# Tuning a minibinder against thiamine diphosphokinase

The target was thiamine diphosphokinase.

Target sequence: MSSHHIVRDDQEPALIIANGAACNSELLGQLLEWSPLVIVLDSAMERVMELGIKVDVLLGDFDRGFDPEIYKTKQYPIEIVHTPNQDKTDLEKAFDYLIDRKIPAANVIWATGKRADHTITNVTNIVRYRDLLKIVILDDHSKIFLLPQKFEKWYTANTPISLIPIGEVSGLQSINLIYPLQNDTLTMGYRTGSSNSVANDGIVTITHTKGDLLLMECFD

Starting binder: DRIFRPPFSPREARLLRRILFLMKFIKRKAEAGEDGEFTRSSYKLLKRFRKRFFRLRLERWANQ

Predicted starting complex, target first:
Amino acid sequence: MSSHHIVRDDQEPALIIANGAACNSELLGQLLEWSPLVIVLDSAMERVMELGIKVDVLLGDFDRGFDPEIYKTKQYPIEIVHTPNQDKTDLEKAFDYLIDRKIPAANVIWATGKRADHTITNVTNIVRYRDLLKIVILDDHSKIFLLPQKFEKWYTANTPISLIPIGEVSGLQSINLIYPLQNDTLTMGYRTGSSNSVANDGIVTITHTKGDLLLMECFD
Amino acid sequence: DRIFRPPFSPREARLLRRILFLMKFIKRKAEAGEDGEFTRSSYKLLKRFRKRFFRLRLERWANQ
Repeated sequence: MSSHHIVRDDQEPALIIANGAACNSELLGQLLEWSPLVIVLDSAMERVMELGIKVDVLLGDFDRGFDPEIYKTKQYPIEIVHTPNQDKTDLEKAFDYLIDRKIPAANVIWATGKRADHTITNVTNIVRYRDLLKIVILDDHSKIFLLPQKFEKWYTANTPISLIPIGEVSGLQSINLIYPLQNDTLTMGYRTGSSNSVANDGIVTITHTKGDLLLMECFD
Repeated sequence: DRIFRPPFSPREARLLRRILFLMKFIKRKAEAGEDGEFTRSSYKLLKRFRKRFFRLRLERWANQ
């Protein structure tokens, strides 16, 4: 399995399938076998149909001649959620859907890889949900999530990880990274913690006092 | 021992629906003559789902 966390954490995280680059079949199978609630954003539905995947929720604004009603028979039972509001991305509306239903966690795939503007927006928008929904973005190369102020997790030595600030992050301290942080500041566009790695088998500790910090666990 | 088995949990029910949907999909593709790599990937996924479904049922039964 590509992620121990996904398999072992058990809390039926929903799976959101967005409209970026498709992931490999192994990752998709690993996520689906735990029987999540599957939410597909409207532009991804045709690609998902081509894989023979049962969908639980189809969500989007359904504009430009898209007819979601055809899926009521092709994907029975399915919930069709019409979200015409243009103030949020479809992914954010899927987060709101989960929050309204008291679902505490989501894995997100197909959220990276195509247009870079969508990738950046999808990754950075998880910040607004830090206290509302536990969000993990996955693709074939990385697992991306927002760090709490104190983070601890066991890693094998040489595991590639990157620390990416959204805006400015201060008061950074680390234990067991090859490039240690000692009361450092990271600032998007000026200094990032990309291409770090785990120094020794064991617990990595990362703390920060202010700001929003992403961890990216990379699969080289 | 008891032969009654409990109803499906929500997780088991969702996985069963995925299994049945995928089986119908594979059958439709086979009837249309559309085999090959796409069909092989679907069979691998079906095998994964069936194995997990059996393990979920067994684990829940053992915890009664």

None of these binders was made or assayed; all structures and binding effects are computed predictions.

## Round 1: Leu22 to Met, Arg48 to Ala

This pair of mutations was predicted to bind far worse than the starting template. Arg48, on the binder's second helix, had formed salt bridges with the target's Glu26 and Glu33, whereas alanine only grazed Glu33. Met22, on the first helix, sat against target Gly52 just as leucine had. Losing the positive charge beside two glutamates was the likelier cause.

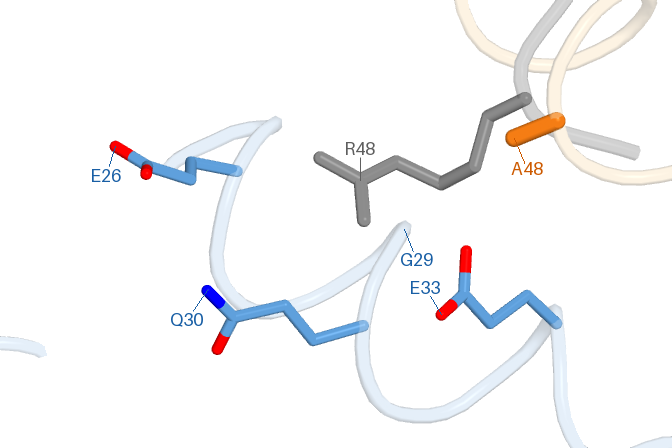
Binder Arg48 to Ala near target Glu26 and Glu33, with the old side chain gray, the new one orange and target residues blue. Here and below, any dashes link polar atoms that lie close in one sampled model; the discussion ignores those that don't recur across predictions.

## Round 2: Leu45 to Met, Arg48 to Tyr

Predicted affinity was much lower with these two mutations. Met45, on the second helix, packed more closely against target Gly29, but Tyr48 gave up both salt bridges and scarcely reached Glu33. A large neutral residue apparently replaced arginine no better than a small one. The template stayed unchanged.

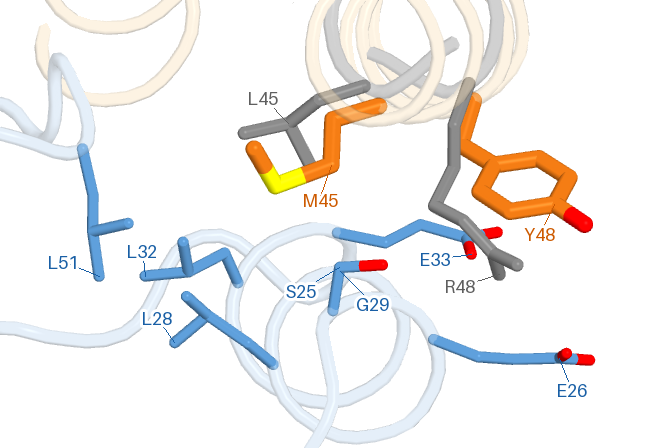
Binder Arg48 to Tyr and Leu45 to Met, with target Glu26, Gly29 and Glu33.

## Round 3: Arg11 to Asn, Arg14 to Ser, Phe21 to Trp, Phe25 to Leu

The four first-helix mutations gave a design far inferior by the score, and it could not be placed reliably on the target. Both arginines had paired with target Glu12 and hydrogen-bonded to Ser35. Phe21 had covered target Gly52, Ile53, Lys54 and Gln75, and Phe25 had covered Glu50 through Gly52. With two patches altered at once, no single mutation could be blamed.

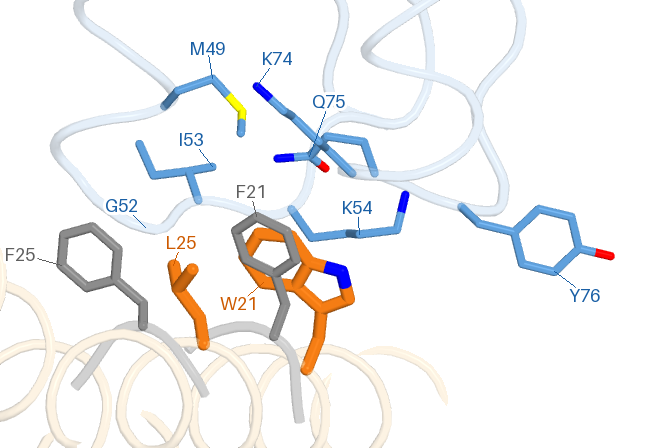
Binder Phe21 to Trp and Phe25 to Leu, with target Gly52, Ile53, Lys54 and Gln75.

## Round 4: Leu15 to Tyr, Arg18 to Tyr, Leu22 to Met, Ser42 to Ala

This combination was predicted to bind far worse, and its binding mode was uncertain. In the template's first helix, Arg18 formed a salt bridge with target Asp56 and a hydrogen bond to the Pro36 backbone, while Leu15 bonded to Ser35 through its own backbone. Ser42 only brushed target Leu51. Tyrosine could not supply Arg18's charge, which may have contributed.

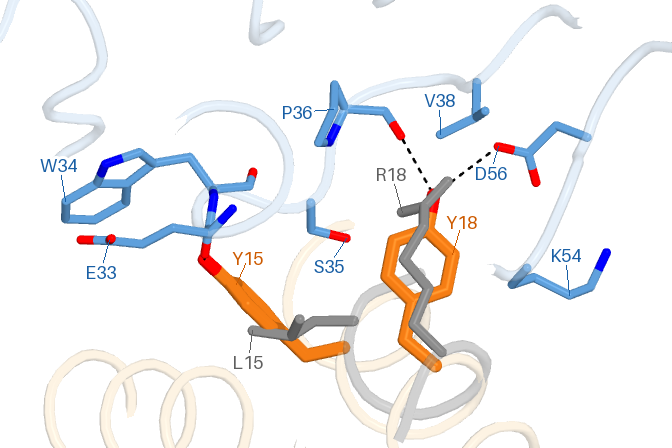
Binder Arg18 to Tyr and Leu15 to Tyr, with target Ser35, Pro36 and Asp56.

## Round 5: Arg11 to Ile, Leu15 to Met

Predicted affinity was about the same with this pair, so the template was retained. Ile11 traded the salt bridge with target Glu12 for packing on Asp9 and Glu12, and Met15 added packing on Glu33 and Ser35. Both kept their backbone hydrogen bonds to Ser35. The salt bridge was evidently dispensable, or else the new packing offset it.

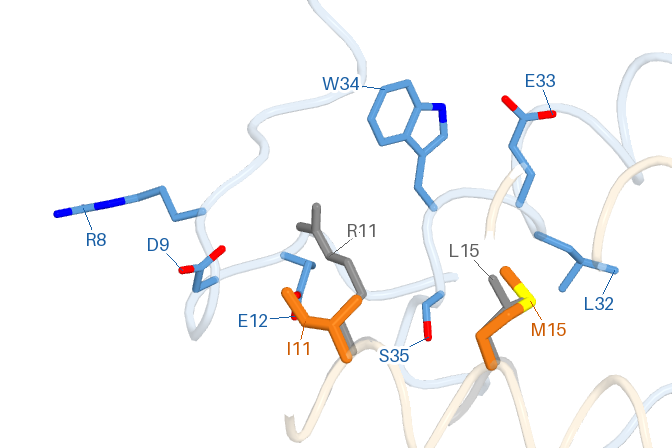
Binder Arg11 to Ile and Leu15 to Met, with target Asp9, Glu12, Glu33 and Ser35.

## Round 6: Leu15 to Glu, Phe25 to Leu, Leu45 to Phe, Phe49 to Tyr

By the score, this variant was far inferior, and no dependable complex emerged. Phe49, on the second helix, had packed on target Leu32 and Glu33, while Leu45 had only skimmed Gly29. Glu15 would have brought negative charge near target Glu33, and Leu25 removed a ring from the Glu50 to Gly52 stretch. Either could have hurt.

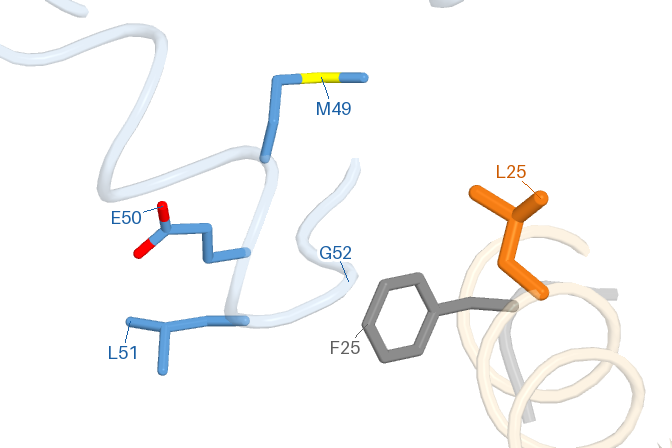
Binder Phe25 to Leu beside target Glu50, Leu51 and Gly52, with the variant overlaid on the template's pose.

## Round 7: Arg18 to Glu, Phe38 to Met, Arg48 to Tyr, Arg52 to Met

These mutations were predicted to weaken binding greatly, and left the binder's position unresolved. They removed the arginines that paired with target Asp56, Glu26 and Glu33, and Glu18 would probably have repelled Asp56. The second helix also lost the Phe38 ring that had rested on target Glu50 and Leu51. Lost charge complementarity was the most plausible explanation.

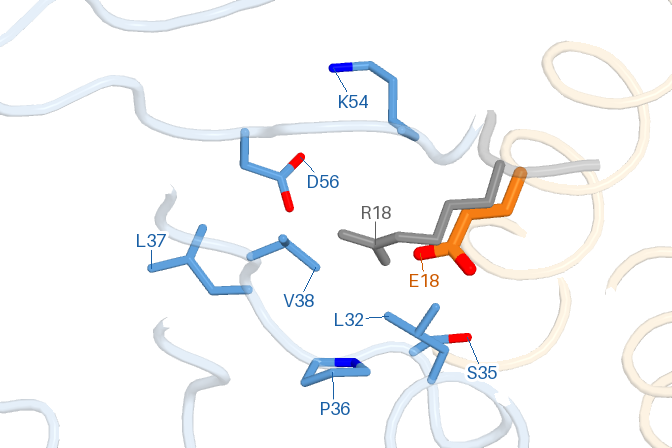
Binder Arg18 to Glu, with target Pro36, Val38, Lys54 and Asp56.

## Round 8: Arg11 to His, Phe49 to Trp

The double mutant had much lower predicted affinity. His11 made only glancing contact with target Val7 and Glu12, and the backbone bonds from binder positions 11 and 15 to Ser35 disappeared. Trp49 kept its packing and added a hydrogen bond to the target's Leu32 backbone, but neighbouring Arg48 came off Gly29. Since round 5 had tolerated losing the Glu12 salt bridge, the disturbed Ser35 bonds or tryptophan's bulk seemed better suspects.

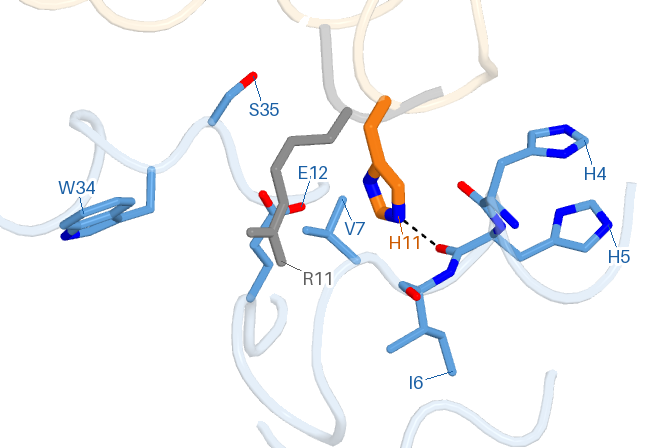
Binder Arg11 to His, with target Val7, Glu12, Trp34 and Ser35.

## Round 9: Phe25 to His, Leu45 to His

With both histidines, the design was predicted to bind better, and it became the template. His25 still packed on target Glu50 and Gly52 and added a hydrogen bond to the Glu50 backbone. Where leucine had hardly made contact, His45 hydrogen-bonded to target Ser25 and the Gly29 backbone, and packed on Ser25, Leu28 and Gly29.

Glycine leaves the backbone exposed, so a flat ring that also forms hydrogen bonds plausibly suited both sites. The two contributions were not separated.

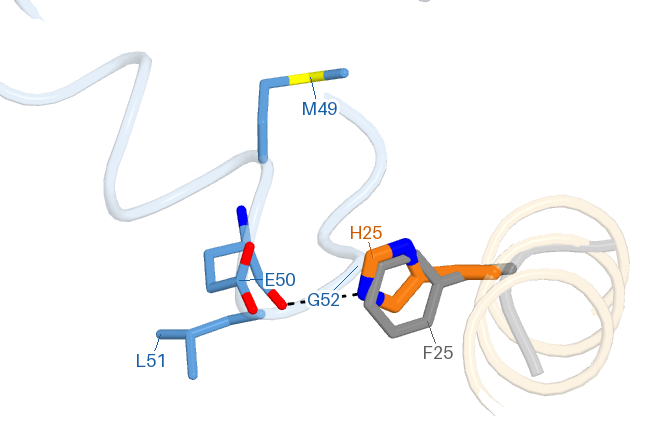
Binder Phe25 to His, with target Glu50, Leu51 and Gly52.

## Round 10: Arg11 to Lys, Ala30 to Val, Phe38 to Ala, Ser41 to Asp

Predicted affinity was higher with this set, and all four mutations entered the template. Arg11 had already lost its Glu12 salt bridge in the previous template, and lysine preserved its backbone bond and packing with target Ser35. Asp41, on the second helix, packed on target Ser25, which serine had only brushed. Ala38 gave up contact with target Leu51, and position 30 stayed off the interface. These small shifts did not clearly explain the gain.

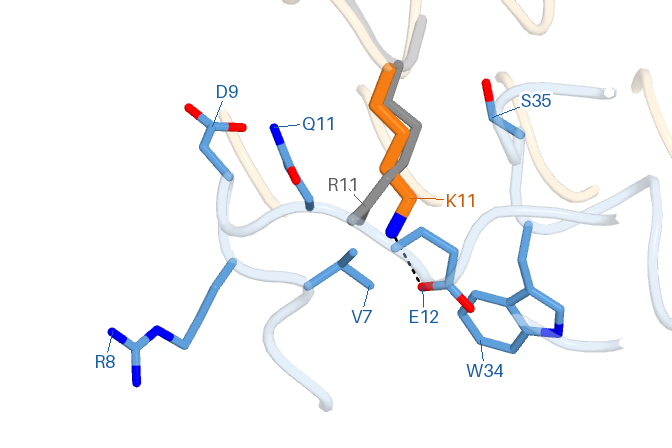
Binder Arg11 to Lys, with target Asp9, Glu12 and Ser35.

## Round 11: Leu15 to Phe, Asp41 to Tyr

The two aromatic substitutions were far inferior to the template by the score. Phe15 kept leucine's contacts and added packing on target Ser35, while Tyr41 still lay against Ser25. Binder Arg48 lost its packing on Gln30. The rings may have been too bulky, but the contacts offered no clear cause.

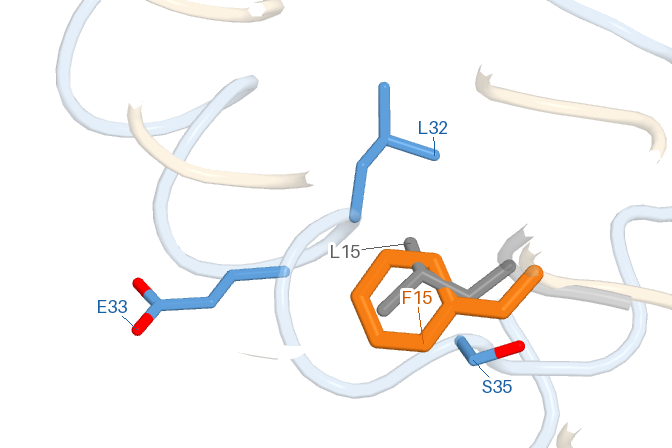
Binder Leu15 to Phe, with target Leu32, Glu33 and Ser35.

## Round 12: Leu15 to Ile, Asn63 to Ile

This variant was predicted to bind worse. Ile15 still packed on target Glu33 but lost the backbone hydrogen bond to Ser35, and binder Phe49 slipped off Gly29. Position 63 had no lasting target contact either way. Isoleucine's branch close to the backbone may have shifted the first helix.

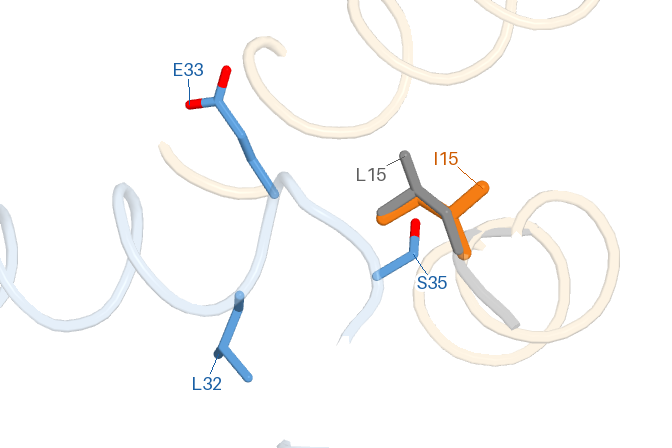
Binder Leu15 to Ile, with target Leu32, Glu33 and Ser35.

## Round 13: Leu15 to His, Phe21 to Met, Arg52 to Tyr, Glu59 to Lys

Predicted affinity fell far below the template's with these mutations. Met21 kept target Lys54 and Gln75 but no longer covered Gly52 and Ile53. Tyr52 retained packing on target Glu33 and Trp34 without the salt bridge. His15 hydrogen-bonded to Ser35, but the backbone bonds from binder positions 11 and 15 were gone. Position 59 stayed clear of the target. Several losses probably added up.

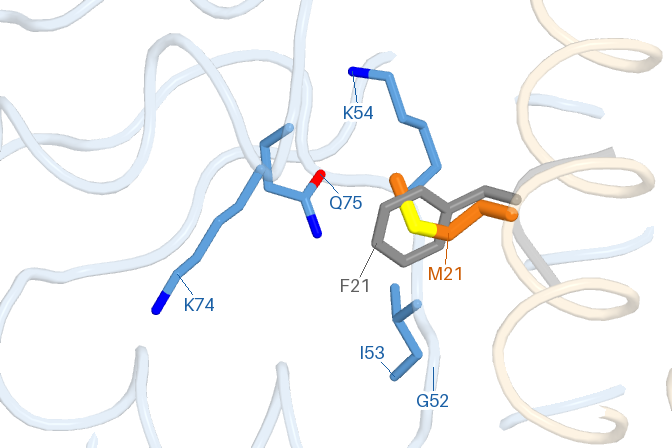
Binder Phe21 to Met, with target Gly52, Ile53, Lys54 and Gln75.

## Round 14: Leu22 to Met, His25 to Pro, Arg52 to Ser, Glu59 to Asn

This design was predicted to bind much worse, with no trustworthy placement on the target. Proline removed the ring that had hydrogen-bonded to target Glu50, and probably distorted the first helix because it lacks a backbone NH. Ser52 also lacked the charge and reach to pair with target Glu33.

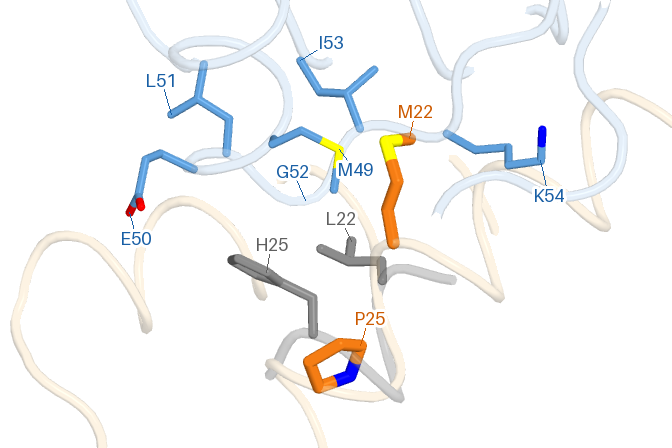
Binder His25 to Pro and Leu22 to Met near target Glu50 and Gly52, with the variant overlaid on the template's pose.

## Round 15: Arg17 to Ile, Lys29 to Glu, Phe49 to Gln, Glu59 to Asp

The score rated this combination far inferior. Lys29, on the first helix, had formed a salt bridge with target Glu50, which glutamate hardly contacted and would tend to repel. Gln49 only skimmed target Leu32 and Glu33, where phenylalanine had packed on both and on Gly29. Position 17 shifted from target Pro77 to Lys54. The charge reversal and lost ring were the likeliest causes.

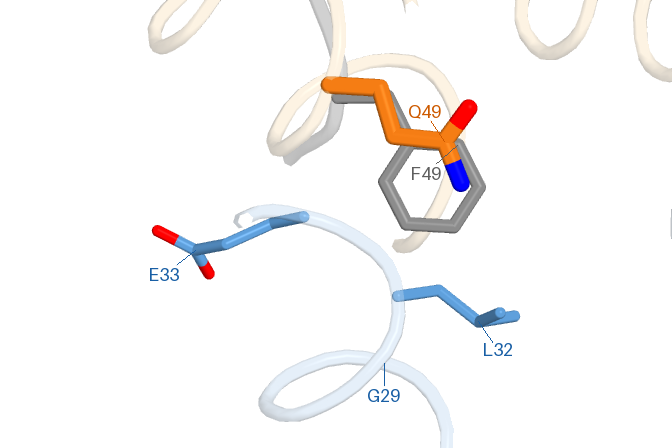
Binder Phe49 to Gln, with target Gly29, Leu32 and Glu33.

## The final design

The best design came from round 10 and was predicted to bind better than the start, with a confidently modelled interface. It carried Arg11 to Lys, Phe25 to His, Ala30 to Val, Phe38 to Ala, Ser41 to Asp and Leu45 to His.

Final binder: DRIFRPPFSPKEARLLRRILFLMKHIKRKVEAGEDGEATRDSYKHLKRFRKRFFRLRLERWANQ

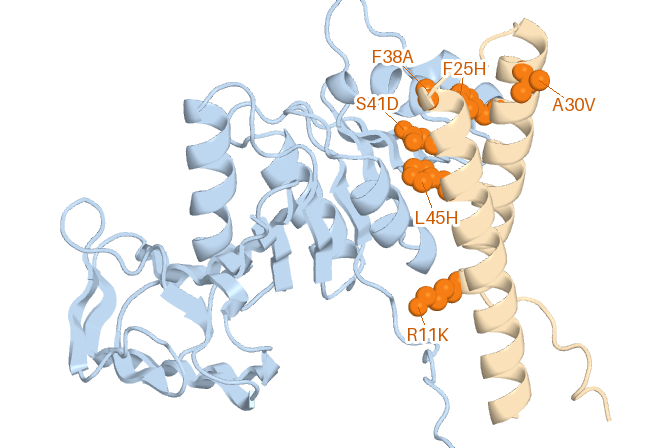
The final complex, with the target pale blue, the binder pale orange and side chains differing from the start as orange spheres.

## What this target wants

The predictions favored positive side chains facing the target's acids: binder Arg18 at Asp56, Lys29 at Glu50, Arg48 at Glu26 and Glu33, and Arg52 at Glu33. They also favored flat rings over the target's glycines, with Phe21 and His25 at Gly52, and His45 and Phe49 at Gly29. The histidines added hydrogen bonds as well. Near target Ser35, binder Lys11 and Leu15 preserved backbone hydrogen bonds, though isoleucine and methionine together were tolerated there.

The predictions argued against neutralizing or reversing those four charges, replacing Phe21 or Phe49, putting an aromatic or beta-branched residue at position 15, and placing proline within the first helix. Every round combined mutations, so each preference remained an inference.